The target was ribosome-associated translation inhibitor RaiA from the Parcubacteria group.

Target sequence: MKILLKATNFSLTPAISDYIEEKIGGLAKFIPDHDSPAVEARVEVGRTTQHHQKGDVFRAEVNLKIPGQLLRAERETGDLYASIDAVHDEMKRQIISFKEKRISKKVRAARRAEI

Starting nanobody, numbered sequentially rather than by an antibody scheme: QVQLVESGGGPVEAGGSLRLSCAASGRTSSIKFMAWFRQAPGKEREFLSVLSWSDGDTSIADSVKGRFTMSRDPAKITVYLQMNGLKPEDTAVYYCAATSSNVVVINGDGDDYYDWGQGTQVTVSS

This is the structural model for those sequences.
């Protein structure tokens, strides 16, 4: 999986970049092997300077390009790593749902061809 | 261990166009991304564009979106930077870079790139 990373209003550290590669790159294991070489993730992380009573808000957004499909998730929390985790979990749900829809279409097509 | 050679720079009038080329040689099978950067005298190196080698998809920096486009010729292992509507503030040395990294930072200073060309000078006169 290839990752294009953009940071807004803070400096990326190797620790943050490594965490993003681990979590977002780890989504590749839910993608069928024949699609995996073409998968690209565009990841944006950003800090909002002030949110009223709660301090800084950290946004994470992932756009996952799979052959024939674009999946997107976005989350904001008071902790950057928590925002990355939340986006990872949502993206995983979307990948699994996409796979289930493809399998169901194949099963229905095979049953119709048997008639 | 990738060698990069930029060409196509030179003087150009404001409003003009140039196309830069960057030919890669050596261990080119390891390339995952190729990118264009520029650096004006006394300024930090600026990201311009990146191309994903596996599918040719590109991303362009907001500062030059609409004026600059990146493309490739996979048979020649070459990337291009088409620069239109050139302005005097585009005057800089333009660098080609390549990396085998799976992660690149779009608005970064190029620390993710392992191989660099020598640069080609672009000078835009008013």
């Amino acid at each position: 999986m290839k990752i294009l990373l953009k940071a807004t209003n803070f400096s990326l550290t190797p620790a943050i970049s490594d965490y993003i590669e681990e979590k977002i790159g780890g989504l590749a294991k839910f993608i069928p092997d024949h699609d995996s070489p073409a998968v690209e993730a565009r990841v944006e992380v950003g800090r909002t300077t002030q949110h009223h009573q709660k301090g800084d808000v950290f946004r994470a957004e992932v756009n996952l390009k799979i052959p024939g499909q674009l999946l997107r998730a976005e989350r904001e929390t008071g902790d950057l790593y928590a925002s990355i985790d939340a986006v990872h979990d949502e993206m995983k749900r979307q990948i699994i749902s996409f796979k289930e829809k493809r399998i169901s279409k194949k099963v229905r097509a095979a049953r119709r061809a048997e008639i | 261990q990738v060698q990069l050679v930029e060409s196509g720079g030179g003087p150009v009038e404001a409003g003009g166009s140039l196309r830069l080329s960057c030919a890669a040689s050596g261990r080119t099978s390891s390339i995952k991304f190729m990118a264009w950067f520029r650096q004006a005298p006394g300024k930090e190196r600026e990201f311009l564009s990146v191309l994903s080698w596996s599918d040719g998809d590109t991303s362009i920096a907001d500062s030059v979106k609409g004026r600059f486009t990146m493309s490739r010729d996979p048979a020649k292992i070459t990337v291009y930077l088409q620069m239109n509507g050139l302005k005097p503030e585009d005057t800089a040395v333009y660098y080609c870079a390549a990396t085998s990294s799976n992660v690149v930072v779009i608005n970064g200073d190029g620390d993710d790139y392992y191989d660099w060309g020598q640069g080609t000078q672009v000078t835009v006169s008013s």

All structures and binding effects described here were computed, not measured.

## Design 1: S54R/D57Y/S59G

Put simply, S54R/D57Y/S59G was predicted to make the starting nanobody stick far less tightly. In the binder's CDR2, S54 and S59 had hydrogen-bonded to target K2 and R42, respectively, while D57 had formed a salt bridge with K65 and sat near the like-charged E40. The variant could not be placed reliably. Losing those polar links, or putting arginine beside a lysine, may have been responsible.

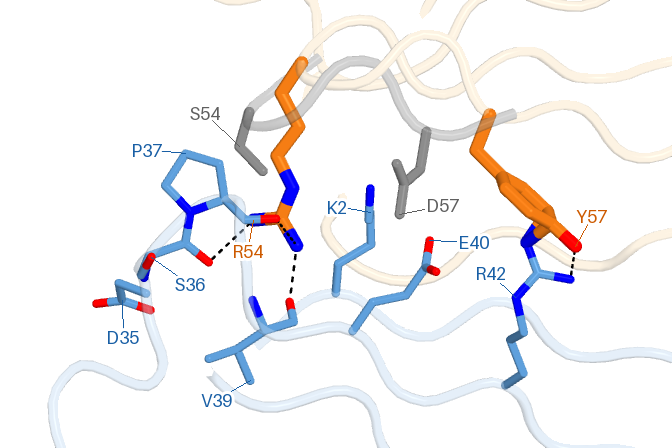
Binder D57Y and S54R near target K2, P37, E40 and R42, with old side chains gray, new ones orange and target residues blue. Dashes in these pictures mark polar contacts in a single prediction; a bond that most other predictions lack is treated as absent in the text.

## Design 2: D109S

D109S was expected to leave the nanobody better able to bind, and it became the best design so far. Neither aspartate nor serine at this CDR3 position kept a steady contact with the target, so the contacts did not explain the gain.

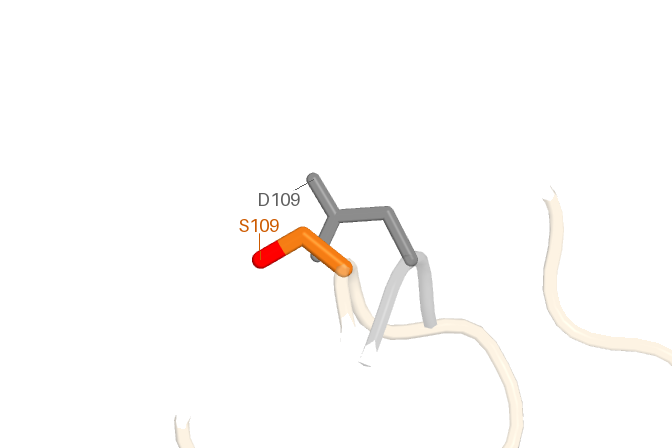
Binder D109S, with no target residue close enough to draw.

## Design 3: N107W

In the computed complex, N107W bound less favorably than the best design so far and was dropped. N107, in CDR3, had hydrogen-bonded to the backbone of target A7, whereas tryptophan lay against neighboring K6. That packing apparently did not repay the loss of a well-placed polar bond.

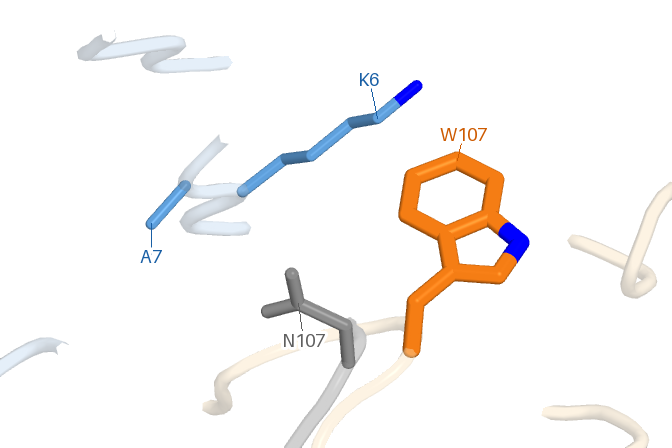
Binder N107W beside target K6 and A7.

## Design 4: N107V

The model suggested that N107V loosened binding relative to the best design so far. Valine's side chain could not replace the hydrogen bond to target A7 and found no lasting contact, and binder I106 also lost its packing against target K6. The asparagine, which may have steadied this stretch of CDR3, stayed.

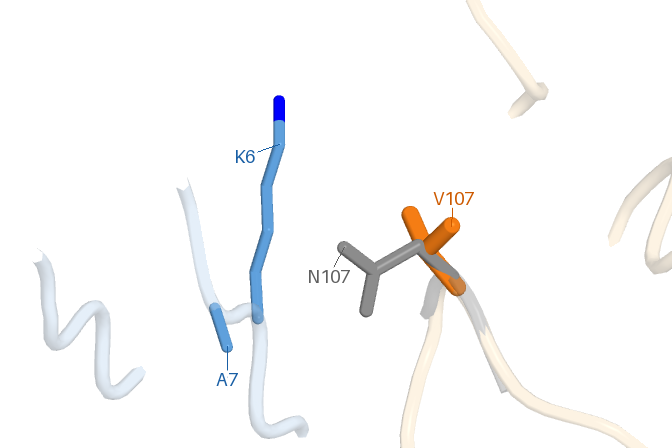
Binder N107V beside target K6 and A7.

## Design 5: F33L/D55I/V104P

For F33L/D55I/V104P, the prediction was much weaker binding than the best design so far, and the set was discarded. Binder F33, in CDR1, had rested on target K2 and L4, and binder D55 had paired with target K65, close to E40. V104, in CDR3, had made backbone hydrogen bonds with target I3 and L5, as neighboring strands do.

No dependable arrangement emerged for the variant. Proline lacks the amide hydrogen used in such pairing, which made it a plausible culprit, although the mutations were not separated.

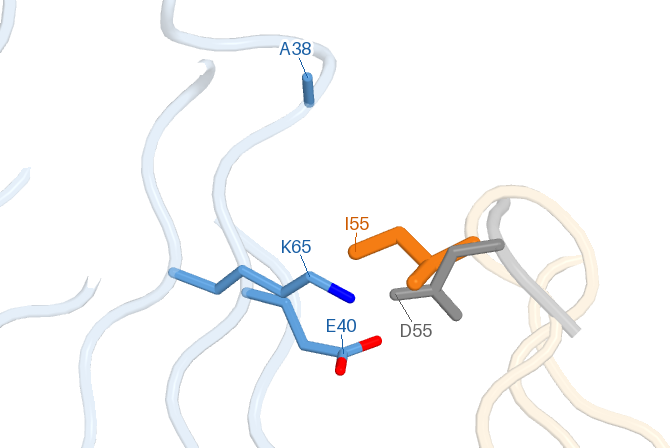
Binder D55I near target A38, E40 and K65, with the variant laid onto the earlier design's pose.

## Design 6: S52G/S59A/V104I

S52G/S59A/V104I was predicted to make the binder hold far less tightly than the best design so far, and was not kept. Glycine gave up binder S52's hydrogen bonds to target K2 and E40. Alanine lost S59's bond to target R42, only grazing that residue and L4. Binder I104 preserved valine's backbone pairing and packing, and T58 gained a backbone hydrogen bond to R42. The missing serine hydroxyls offered the simplest explanation, though a cost from isoleucine remained possible.

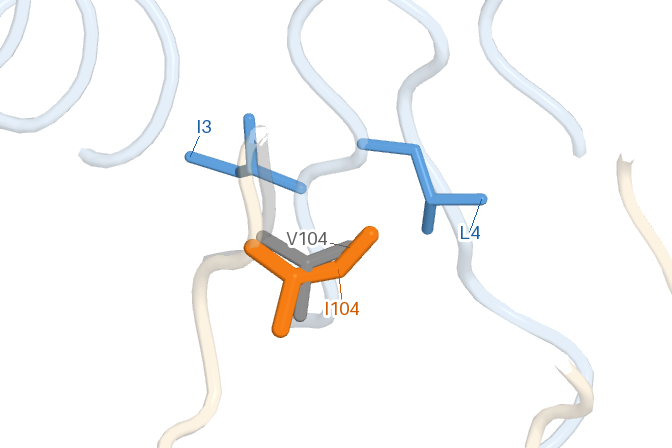
Binder V104I beside target I3 and L4.

## Design 7: V103N

V103N was expected to leave the nanobody much less able to bind than the best design so far, so valine stayed. It had packed between target I3 on the strand and E21 on the helix. With asparagine, the model settled on no convincing complex, probably because a polar amide was costly to bury in a spot suited to hydrocarbon.

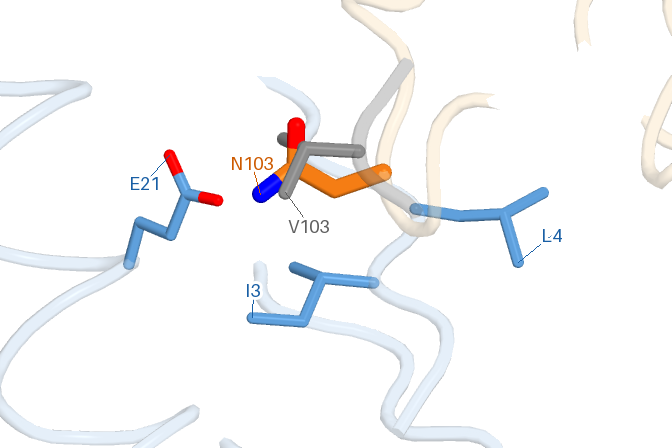
Binder V103N near target I3, L4 and E21, superimposed on the earlier design's pose.

## Design 8: T58D

As modeled, T58D bound about as favorably as the best design so far and was not carried forward. Threonine and aspartate at this CDR2 position both merely brushed target R42. Placing a negative charge near the arginine was not enough to create a salt bridge.

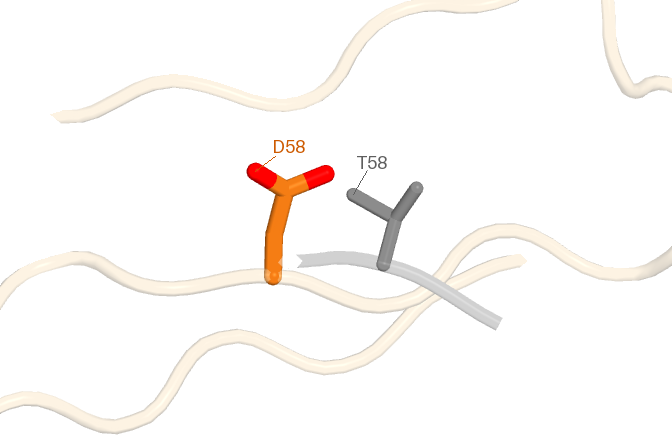
Binder T58D, with no target residue near enough to be shown.

## Design 9: S52Y/N102R

The modeled complex suggested that S52Y/N102R tightened binding over the best design so far, and both mutations were carried forward. Binder Y52 traded serine's hydrogen bonds to target K2 and E40 for packing against K2. R102, in CDR3, kept the backbone bond to target I3 and added a salt bridge to E21. Nearby, binder D55 now leaned on target P37, and binder D57 formed a salt bridge with K2.

An aromatic ring suits lysine's long aliphatic stem, and arginine had the reach and charge to engage the helix, so either or both could have helped.

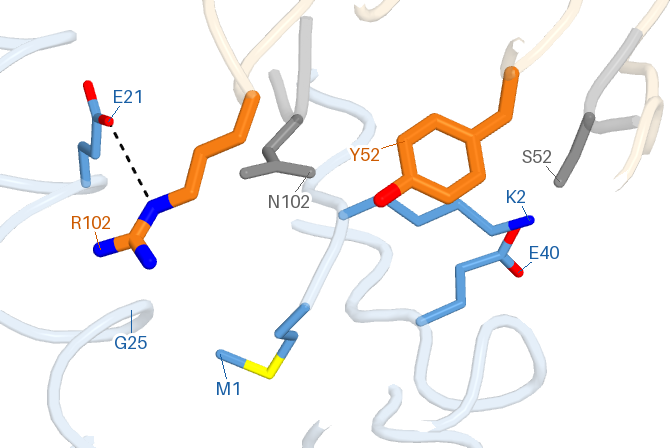
Binder N102R and S52Y with target M1, K2, E21, G25 and E40.

## Design 10: D57S/S59Q/V103L

For D57S/S59Q/V103L, predicted binding was greatly improved over the best design so far, and all three were kept. Binder S57 gave up the salt bridge to target K2 but removed a negative charge beside E40. Q59 hydrogen-bonded to target R42, which the shorter serine had by then only skimmed. L103 retained valine's contacts with target I3, L5 and E21 and also reached I20.

Binder R102 additionally gained a hydrogen bond to the E21 backbone and packing against target G25. Fuller packing between strand and helix, less repulsion and better polar reach may all have contributed.

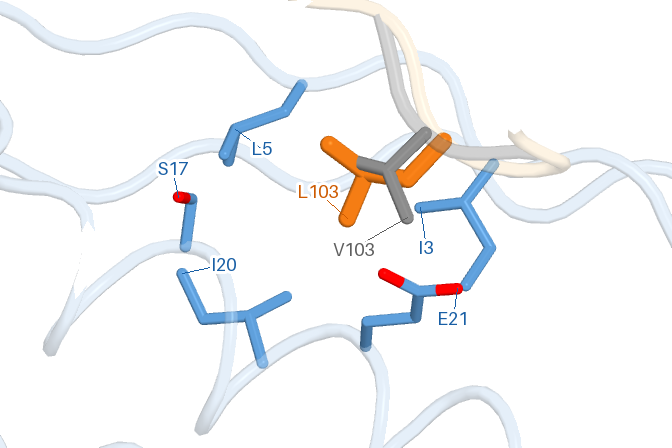
Binder V103L among target I3, L5, S17, I20 and E21.

## Design 11: I106Y

In short, I106Y was predicted to make the binder stick far less tightly than the best design so far, and isoleucine stayed. This CDR3 residue had lain against target K6 and L4 while pairing with the L5 backbone. Tyrosine kept all of that and added packing on L5, so the contacts did not account for the loss. The larger, more polar ring may have fitted poorly against the strand.

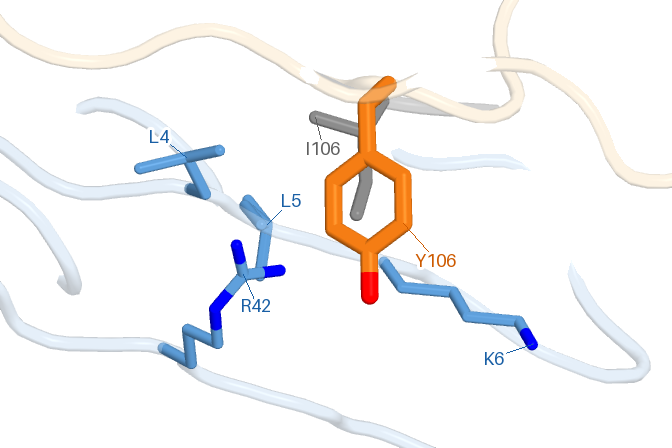
Binder I106Y near target L4, L5, K6 and R42.

## Design 12: V104F/I106L

V104F/I106L was expected to leave the nanobody far less able to bind than the best design so far, and was set aside. Both positions kept their backbone hydrogen bonds, but L106 lay against target L4 and L5 where isoleucine had covered L4 and K6. Binder F33 also lost its packing on target K2, and binder Y52 its packing on P37. These more distant losses suggested that reshaping the paired strand had shifted how the nanobody sat.

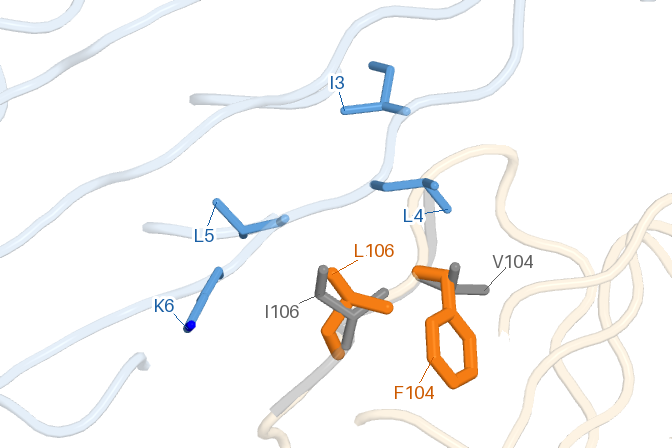
Binder I106L and V104F along target I3, L4, L5 and K6.

## Design 13: F33E/Y52E/L103M

In the calculations, F33E/Y52E/L103M bound far less favorably than the best design so far and was dropped. Binder F33 and Y52 had together covered target K2, L4 and P37, while L103 had filled the space between strand and helix. The variant had no trustworthy placement. Glutamates might have complemented K2's charge but were probably poor substitutes for two aromatic surfaces, and methionine's share could not be separated.

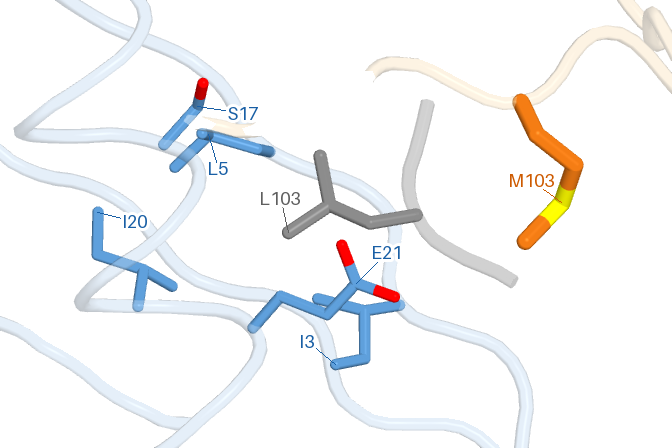
Binder L103M among target I3, L5, S17, I20 and E21, overlaid on the earlier design's pose.

## Design 14: L103E/V104I

Modeling suggested that L103E/V104I greatly loosened binding relative to the best design so far, which stood. Binder L103 had nestled against target I3, L5, I20 and E21, and V104 had paired with the target strand. The variant could not be positioned with confidence. A carboxylate among hydrophobic residues and beside E21 seemed the likelier problem, but V104I had never been tested alone.

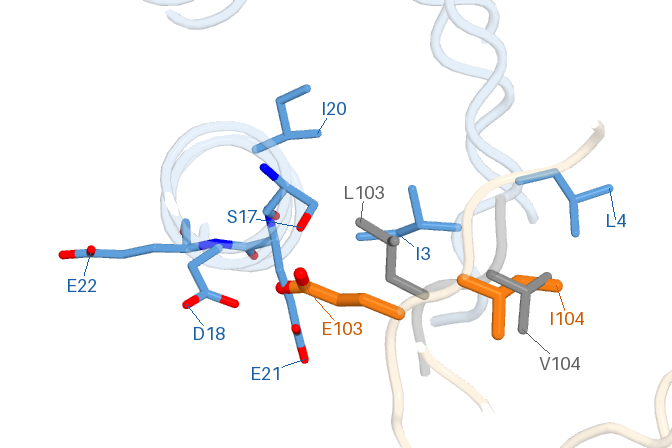
Binder L103E and V104I near target I3, L4, I20 and E21, laid onto the earlier design's pose.

## Design 15: S57G

For S57G, predicted binding was essentially unchanged from the best design so far, and serine was retained. It had made only glancing contact with target K2, and glycine made none that persisted, so the serine side chain seemed to contribute little.

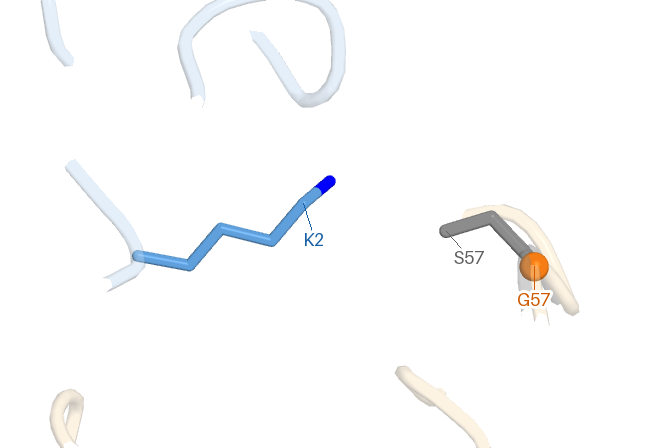
Binder S57G near target K2.

## Design 16: Q59D/N107W

Q59D/N107W was predicted to make the binder hold much less tightly than the best design so far, and neither mutation was kept. Binder D59 replaced glutamine's hydrogen bond to target R42 with a salt bridge. W107 packed against target K6, as asparagine had, but lost the bond to the A7 backbone. N107W had been unfavorable alone in an earlier background and probably contributed here, while the new salt bridge did not rescue the pair.

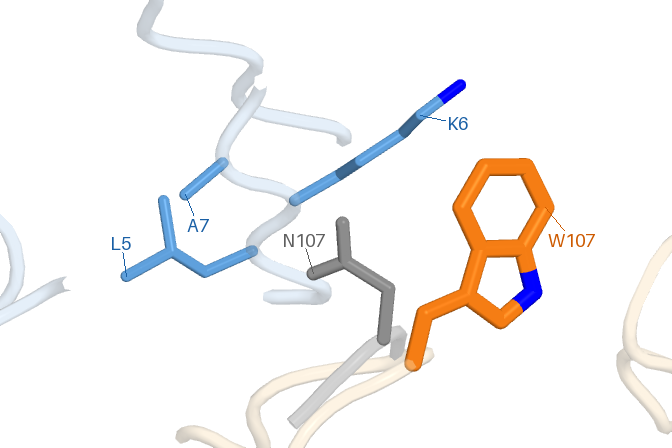
Binder N107W beside target L5, K6 and A7.

## Design 17: L103F

L103F was expected to leave the nanobody less able to bind than the best design so far, so leucine stayed. Phenylalanine still touched target I3, L5 and E21, but met S17 in place of I20. Binder R102 lost its salt bridge, hydrogen bond and packing with E21, turning to target M1 and D35, and binder V104 gained packing on L4. The ring seemed too bulky to sit as leucine had without disturbing the neighboring arginine.

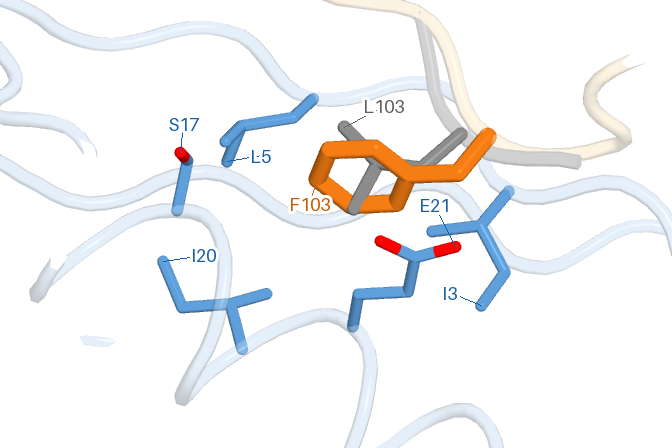
Binder L103F among target I3, L5, S17, I20 and E21.

## The final design

The overall best was design 10, which carried S52Y/D57S/S59Q/N102R/V103L/D109S. It was predicted to bind far better than the starting nanobody, and its interface was modeled with confidence.

Final sequence: QVQLVESGGGPVEAGGSLRLSCAASGRTSSIKFMAWFRQAPGKEREFLSVLYWSDGSTQIADSVKGRFTMSRDPAKITVYLQMNGLKPEDTAVYYCAATSSRLVVINGSGDDYYDWGQGTQVTVSS

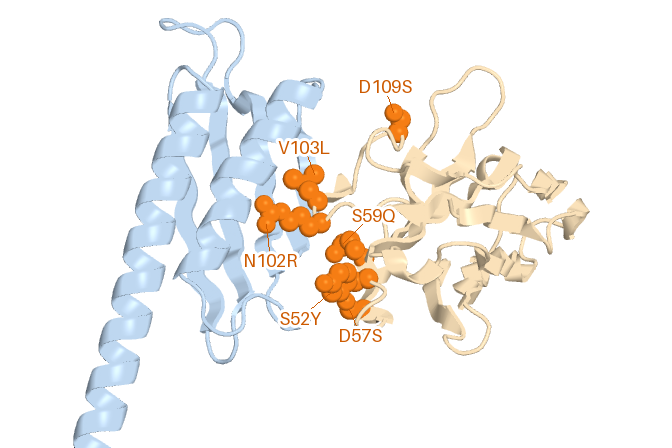
The whole final complex, with the target pale blue, the binder pale orange and side chains that differ from the start as orange spheres.

## What RaiA wanted from a binder

The predictions favored a CDR3 that paired with the target strand, with the backbones of binder residues 102, 104 and 106 bonding to target I3 and L5. At binder position 103, they favored a medium aliphatic side chain between strand and helix: leucine outdid phenylalanine, and asparagine fell far short of valine. Around it, the best design had R102 engaging target E21, V105 against L5 and L12, I106 over L4 and K6, and the small polar N107 bonding to the A7 backbone.

Outside CDR3, the favored binder placed aromatic F33 and Y52 around target K2, offered R42 a hydrogen bond from Q59, and had a small neutral residue at 57, although those choices were mostly tested in combination. Serine was preferred to aspartate at binder position 109 for no reason visible in the contacts.

The predictions argued against polar or charged residues at binder position 103, tyrosine at 106 and hydrophobic replacements for N107. Every combination that altered F33 or V104 also fared much worse, so keeping both was the safer choice.